Editing a minibinder against the ferredoxin-thioredoxin reductase variable chain

The target was the variable chain of a cyanobacterial ferredoxin-thioredoxin reductase, modelled with this sequence: MQPGDQVTVSESVVVYHHPQHRGEAFDLKGQQGEVLQVLHDWKGRTISPTLPVVVAFGKFRAHFRPDELQAV

The starting design was a helical minibinder of 73 residues: GEEEEALLKEILEIAKIKILEAAKEGDEEKAEEIVDKAFEIIEKVFPNSPYAIIGYRQVMHFFLEFEEFIKNQ

A model of the two together, with the target as the first chain:
């Protein structure tokens, strides 16, 4: 999975920052987006879990695990 | 549930406000410290919970917005 890939969100992934649904739980499952970058680490920080894949849905962006996405 | 969601939203709102303050000051080190503390709080409050991963995702998004703001200054 690399920058430029088209992907679909294949698992239930809830966000609160979707621009049409700010402050509301909104499930991204079934949405299609473009991979912007794949992080190999995140600011040298130890976090559990790691969400390395950044996907854009127009201007909206979110972080994902690879197993939450399916290549189109 | 409703109680976990309300608590998560409160944690996230506090983190968002603090990261916004760091953005206004242009202080990346402060923003990174806020993110680290937010991750620690979320892990402690929601151990082995799906609310933890929702929280991590949202905090990472707040920092992504911080970075874009700083880059465009």
């Amino acid at each position: 999975m690399q920058p430029g890939d088209q992907v679909t969100v294949s698992e239930s992934v809830v966000v609160y920052h979707h621009p049409q649904h700010r402050g509301e739980a909104f499930d991204l499952k079934g949405q299609q987006g473009e991979v912007l970058q794949v992080l190999h680490d995140w600011k040298g920080r130890t976090i559990s879990p790691t969400l390395p894949v950044v996907v854009a849905f127009g201007k909206f962006r979110a972080h994902f695990r690879p197993d939450e996405l399916q290549a189109v | 549930g409703e109680e976990e969601e309300a608590l998560l939203k409160e944690i996230l709102e506090i983190a968002k406000i603090k990261i916004l303050e760091a953005a206004k000051e242009g202080d990346e080190e402060k923003a990174e410290e806020i993110v680290d503390k937010a991750f620690e709080i979320i892990e402690k409050v929601f151990p082995n919970s799906p609310y933890a991963i929702i929280g991590y995702r949202q905090v990472m998004h707040f920092f992504l917005e911080f970075e874009e703001f700083i880059k465009n200054q």

The site on the target was mostly loops. One stretch ran from Val13 through Tyr16 and His17 to Arg22 and Glu24, and another carried Trp42, Lys43, Arg45, Ile47 and Leu51. A strand contributed Arg61 to Phe64, and a helix added Glu68. Every structure and binding effect described here, however plausible, was predicted rather than measured. Each trial began from the current lead, at first the starting design, and was judged against it.

1. Glu67Gln, on the binder's third helix, scored about level with the starting design and was not kept. The glutamate had formed a salt bridge with target Lys43, whereas the neutral glutamine found no lasting partner. Binder Glu32 took up a bridge to that lysine, which may have compensated.

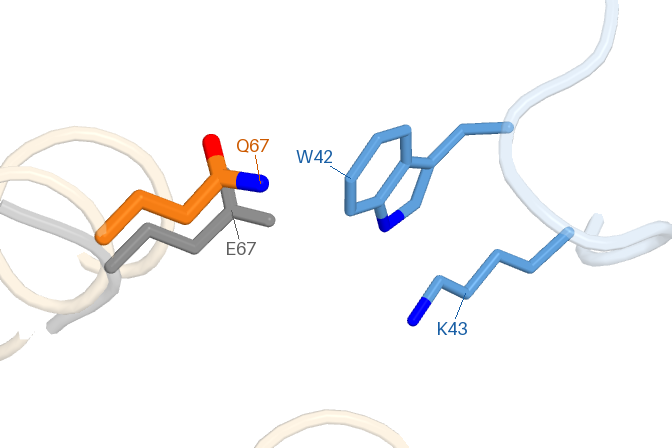
Glu67Gln beside target Trp42 and Lys43, with the old side chain gray, the new one orange and target residues blue, as in all the close-ups. The close-ups each come from a single predicted structure, whose polar contacts are dashed; the text goes by what most predictions agree on, which may be fewer bonds.

2. Arg57Tyr, also on the third helix, came out far behind in the prediction. The arginine had lain against target Val13, Leu51 and His63, hydrogen-bonded to the His63 backbone and paired with target Glu68. The variant could not be placed reliably, perhaps because tyrosine lacks arginine's flexible reach and positive tip.

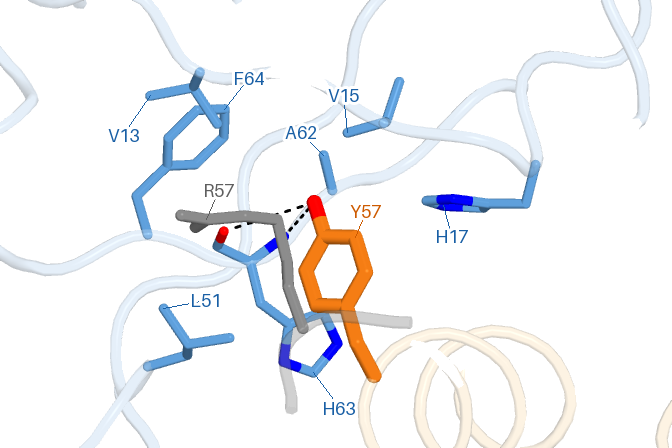
Arg57Tyr among target Val13, Leu51, His63 and Phe64.

3. With Glu32Leu on the second helix and Met60Leu on the third, the modelled interaction got stronger, and the variant became the current lead. Position 32 gave up its salt bridge to target Arg45 but now touched Trp42 and Lys43 as well as that arginine. Leu60 kept methionine's contacts with target Trp42, Leu51 and His63. Better nonpolar cover around the tryptophan was a plausible cause, though neither edit was tested alone.

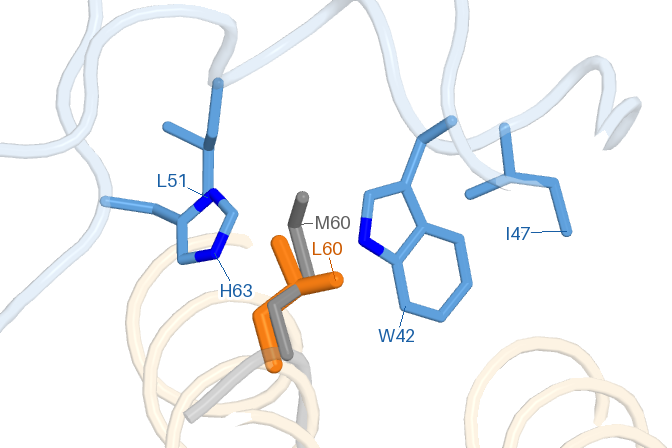
Met60Leu with target Trp42, Ile47, Leu51 and His63.

4. Glu68Asp, late in the binder's third helix, scored above the current lead and was carried forward. Both acids formed a salt bridge with target Arg61, so the contacts did not explain the gain. Aspartate, one carbon shorter, may have had less freedom to lose on pairing.

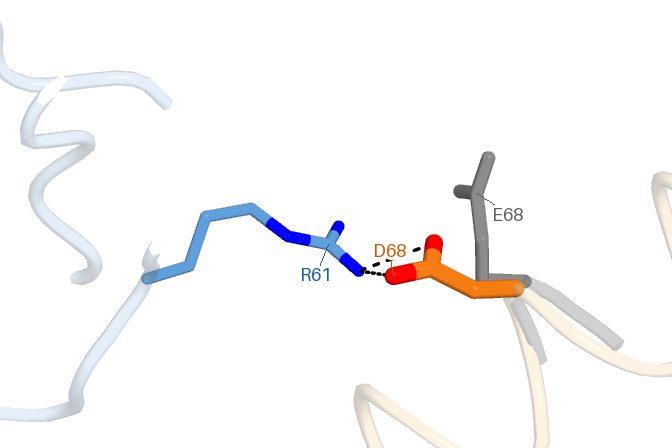
Binder Glu68Asp beside target Arg61.

5. His61Asn, on the third helix, came out ahead in the prediction and joined the current lead. The histidine had rested on target Phe60 and hydrogen-bonded to the backbone of Arg61. Asparagine bonded to the backbone of target His63 instead and nestled against His17 and Ala62, while binder Leu64 gained contact with target Val54 and Ala62. The smaller polar side chain probably let the helix fit the strand more closely.

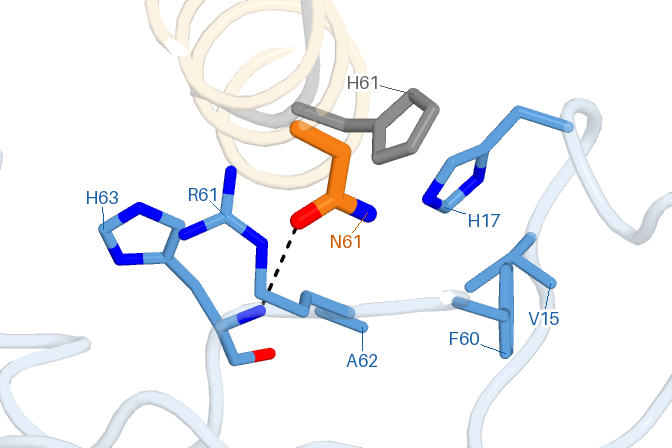
His61Asn with target His17 and the stretch from Phe60 to His63.

6. Leu20Met, Phe39Ile, Ala52Glu and Gln58Asn were together expected to help, and all four were kept. Binder positions 20 and 52 had no persistent target contact before or after, and Ile39 met target Ile47 as phenylalanine had. On the third helix, Asn58 let go of target His17, kept the hydrogen bond to the Tyr16 backbone and added one to the Val14 backbone. Binder Lys9 also gained a salt bridge to target Glu24, and binder Phe62 reached target His17. The short amide seemed to suit this loop's backbone, but no single edit could be credited.

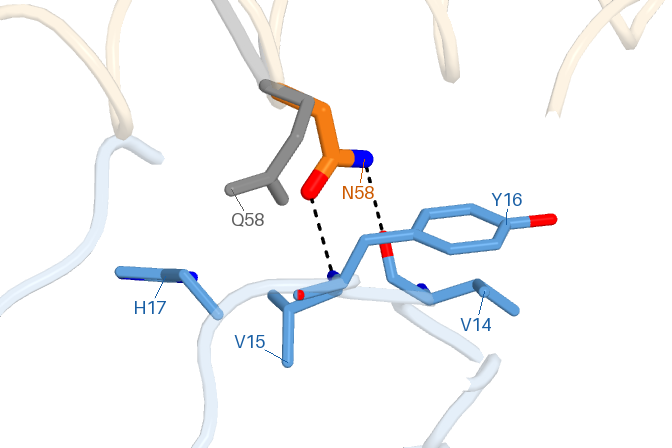
Gln58Asn along target Val14, Val15, Tyr16 and His17.

7. Leu32Glu, Asp36Glu, Leu64Ser and Asp68Trp scored far below the current lead. Both new glutamates, on the second helix, paired with target Arg45. On the third helix, however, Leu64 had touched target Val54, Arg61, Ala62 and His63, and serine reached only His63. Trp68 leaned on target Arg61 without a salt bridge. Those losses were likely contributors, although the edits were not separated.

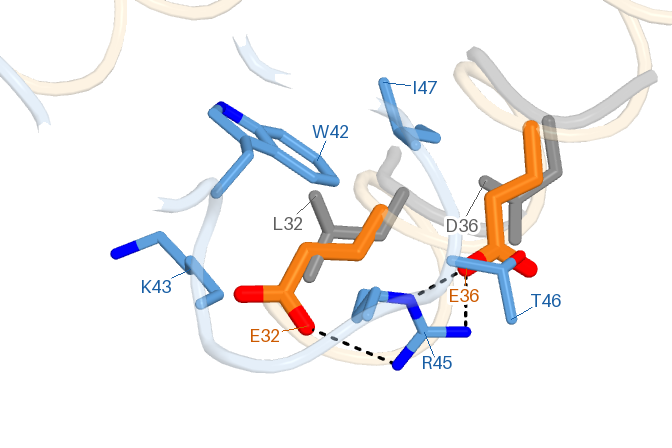
Leu32Glu and Asp36Glu near target Trp42, Lys43, Arg45 and Ile47.

8. Glu65Arg, on the third helix, made the modelled interaction much weaker. The glutamate had sat against target His17 and formed a salt bridge with target Arg22. The edit removed both contacts and put a positive charge near Arg22, presumably turning attraction into repulsion.

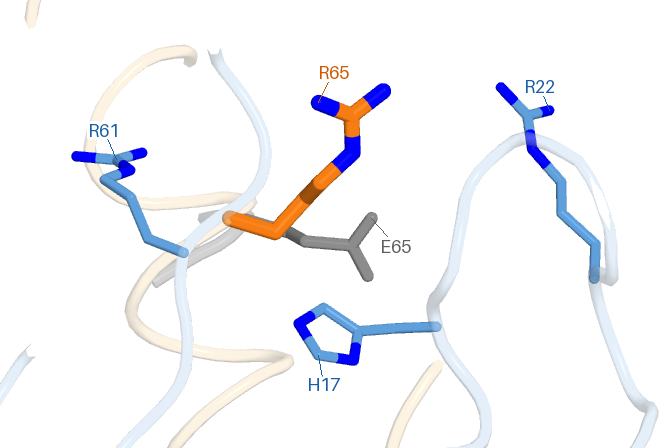
Glu65Arg with target His17, Arg22 and Arg61.

9. Met20Arg, Asn58Glu, Phe63Tyr and Asp68Glu fell far behind in the prediction. Position 20 still made no regular contact, and Tyr63 kept the contacts with target Trp42 and Lys43. Glu58 gained hydrogen bonds to target His17 but lost the one to the Val14 backbone, perhaps because a carboxylate cannot donate a hydrogen as an amide can. Binder Glu68, reversing an earlier favorable edit, lost the bridge to target Arg61. The blame could not be divided among the four.

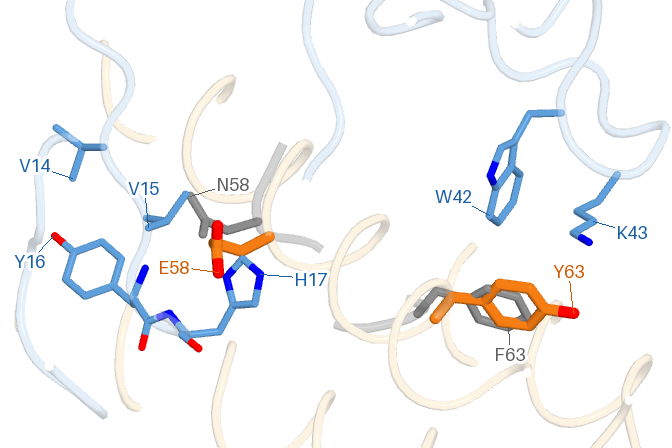
Asn58Glu and Phe63Tyr with target Val14 to His17, Trp42 and Lys43.

10. Arg57Gln was expected to hurt badly, and the variant had no trustworthy placement on the target. Glutamine can hydrogen-bond, but it is shorter than arginine and uncharged. That suggested polarity alone could not replace a side chain linking the target's His63 backbone and Glu68, even though the arginine sat near the similarly charged target Arg65.

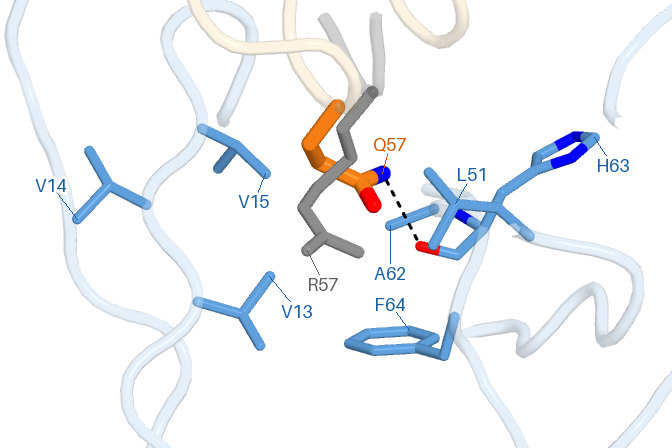
Arg57Gln among target Val13, Leu51, His63 and Phe64.

11. Glu43Trp, on the second helix, scored far below the current lead. The glutamate had no lasting target contact, while the tryptophan reached target Ile47. Elsewhere, the bridge from binder Lys9 to target Glu24 disappeared. These changes did not readily explain so large a drop, and an added hydrophobic contact was evidently no guarantee of a gain.

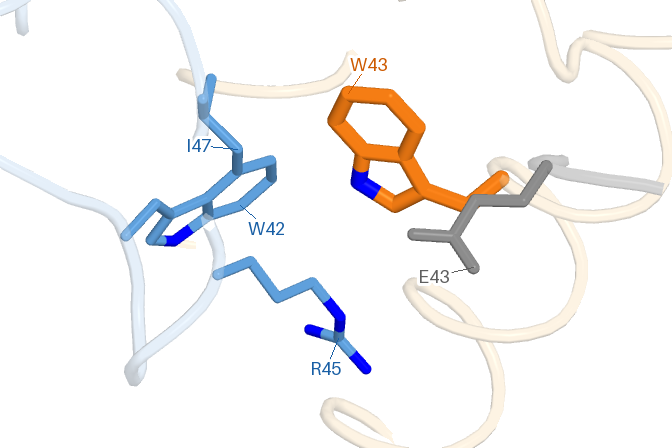
Glu43Trp near target Trp42, Arg45 and Ile47, with the old binder laid onto the new pose.

12. With Glu43Arg and Asn58Ser, the modelled interaction became much weaker. Arg43, like the glutamate, had no stable partner on the target. Ser58 only grazed target Tyr16, apparently too short for asparagine's hydrogen bonds to the Val14 and Tyr16 backbone. The charge reversal at binder position 43 may have mattered too, since the site was rich in positive residues.

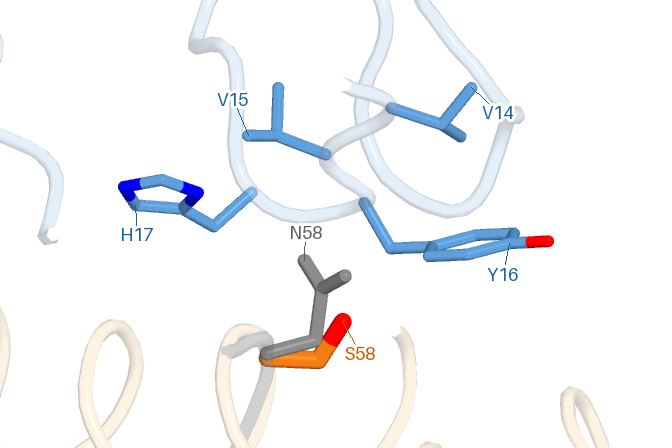
Asn58Ser beside target Val14, Val15, Tyr16 and His17.

13. Glu28Arg, early in the second helix, came out behind in the prediction. A salt bridge with target Lys43 gave way to two neighboring positive charges. New contacts may have cushioned the loss: binder Glu29 paired with target Arg45, and binder Tyr56 reached target Leu51 and the Ser48 backbone.

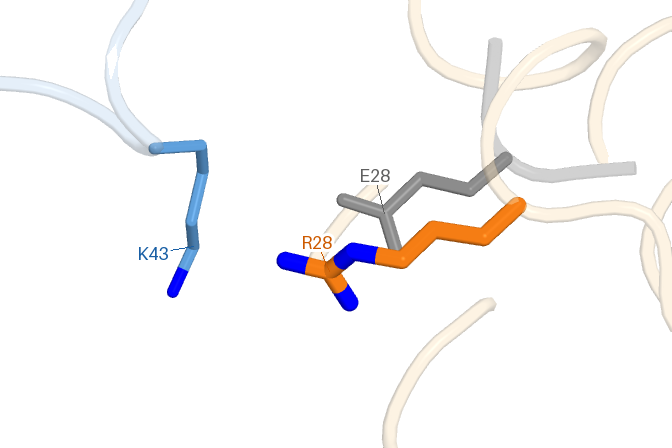
Glu28Arg beside target Lys43.

14. Leu32Met, Arg57Phe, Leu60Ser and Phe62His together scored far below the current lead. The original residues had covered target Trp42, Leu51, His63 and His17, but the variant's position was too uncertain for new contacts to be read. Losing binder Arg57 might have been enough, as it had been in the single edits.

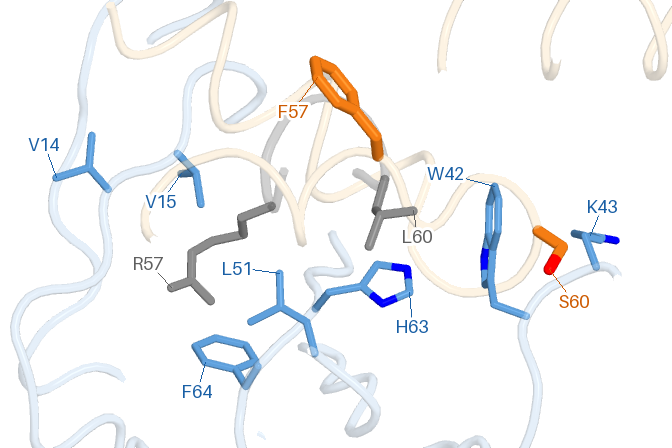
Arg57Phe and Leu60Ser near target Trp42, Leu51 and His63, with the variant laid onto the earlier design's pose.

15. Lys9Arg, Ile39Ala, Leu60Val and Glu65Arg, spread over all three helices, were expected to hurt greatly. Arg9 stayed on target Tyr16 but lacked the bridge to Glu24. The smaller Ala39 and Val60 no longer reached target Ile47 and Leu51, respectively, and binder Arg65 again faced target Arg22. That last edit had been very costly alone, so the price of the thinner packing remained unclear.

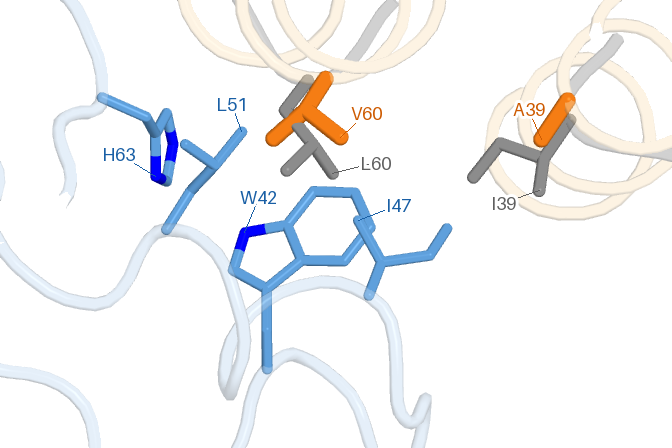
Leu60Val and Ile39Ala with target Trp42, Ile47, Leu51 and His63.

16. Lys9Gln and Lys16Gln, both on the first helix, left the prediction essentially unchanged and were not adopted. Gln9 stayed against target Tyr16 and traded the Glu24 salt bridge for a hydrogen bond to the Gly23 backbone. Gln16 only brushed the target, but it removed a positive charge near target Arg22. Either the effects cancelled or neither mattered much.

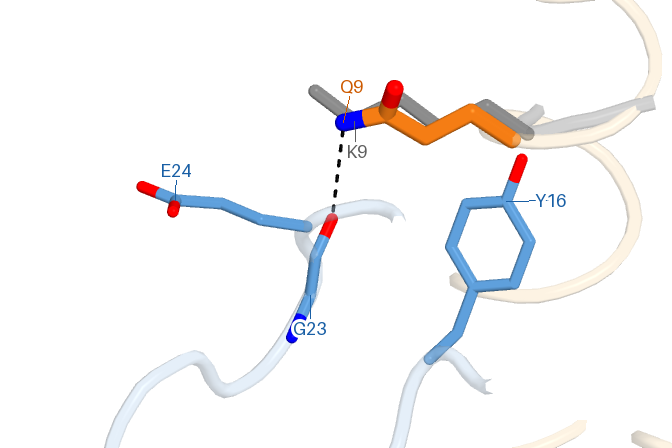
Lys9Gln with target Tyr16, Gly23 and Glu24.

17. Glu65Trp came out far behind in the prediction. Tryptophan preserved contact with target His17 but could not form the salt bridge to Arg22. Since a neutral residue and a positive one had both fared poorly here, the missing acid seemed a better explanation than repulsion alone, although both replacements were also bulkier.

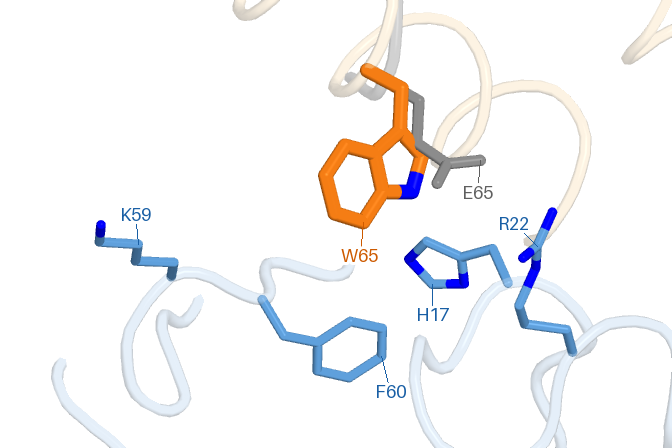
Glu65Trp among target His17, Arg22, Lys59 and Phe60.

18. Lys9Arg, Leu32Gly, Ile54Thr and Arg57Tyr scored far below the current lead, and no dependable arrangement of the complex emerged. Ile54 had only skimmed target Val14 and Tyr16, but glycine at position 32 removed a side chain from target Trp42 and may have loosened the helix. Arg57Tyr alone had already unsettled the starting design, making it the likeliest cause.

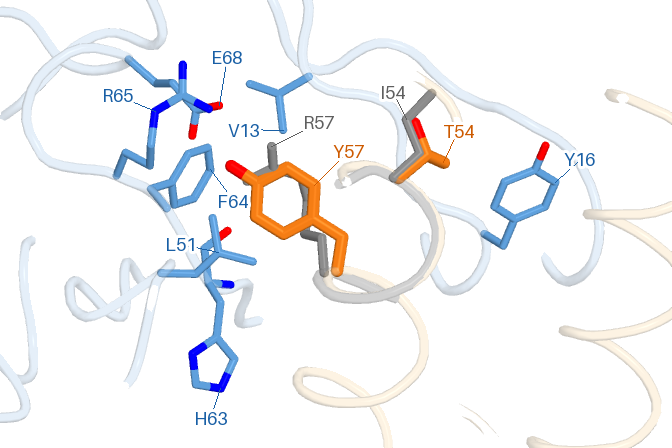
Arg57Tyr and Ile54Thr near target Val13, Tyr16, Leu51, His63 and Glu68, with the variant laid onto the earlier design's pose.

The best design overall was the one from trial 6: GEEEEALLKEILEIAKIKIMEAAKEGDEEKALEIVDKAIEIIEKVFPNSPYEIIGYRNVLNFFLEFEDFIKNQ

It carried Leu20Met, Glu32Leu, Phe39Ile, Ala52Glu, Gln58Asn, Met60Leu, His61Asn and Glu68Asp. It scored far above the starting design, and its interface was predicted with confidence.

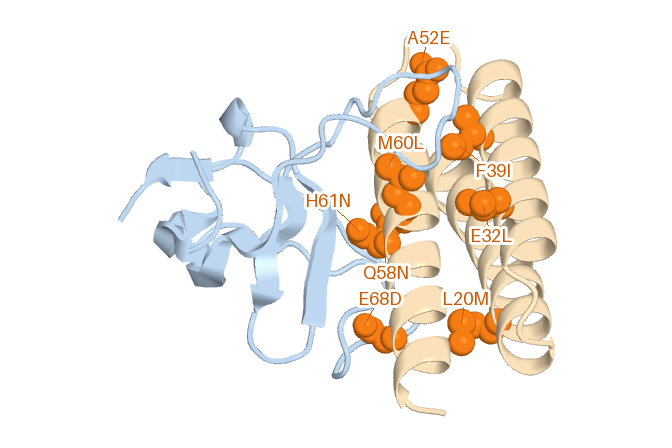
The whole final complex, with the target pale blue, the binder pale orange and the side chains that differ from the start as orange spheres.

The predictions favored an interface carried mainly by the binder's third helix. Position 57 called for arginine, reaching the target's His63 backbone and Glu68. Short amides suited the target's backbone, with Asn61 bonding to His63 and Asn58 to Val14 and Tyr16, though only Asn61 was tested alone. Leucines at binder positions 32, 60 and 64 covered the surface around target Trp42, Leu51 and His63, and binder Ile39 met target Ile47, all preferences inferred from combined edits.

Around that core, the predictions favored acids facing the target's positive residues: binder Glu65 for Arg22, Glu28 for Lys43, and aspartate rather than glutamate at 68 for Arg61. Binder positions 9, 16 and 67 tolerated glutamine. The changes to avoid were replacing Arg57, removing the acid at 65, reversing the charge at 28 and putting tryptophan at 43. Less certainly, the predictions also argued against shrinking the interface leucines or exchanging Asn58 for serine or glutamate.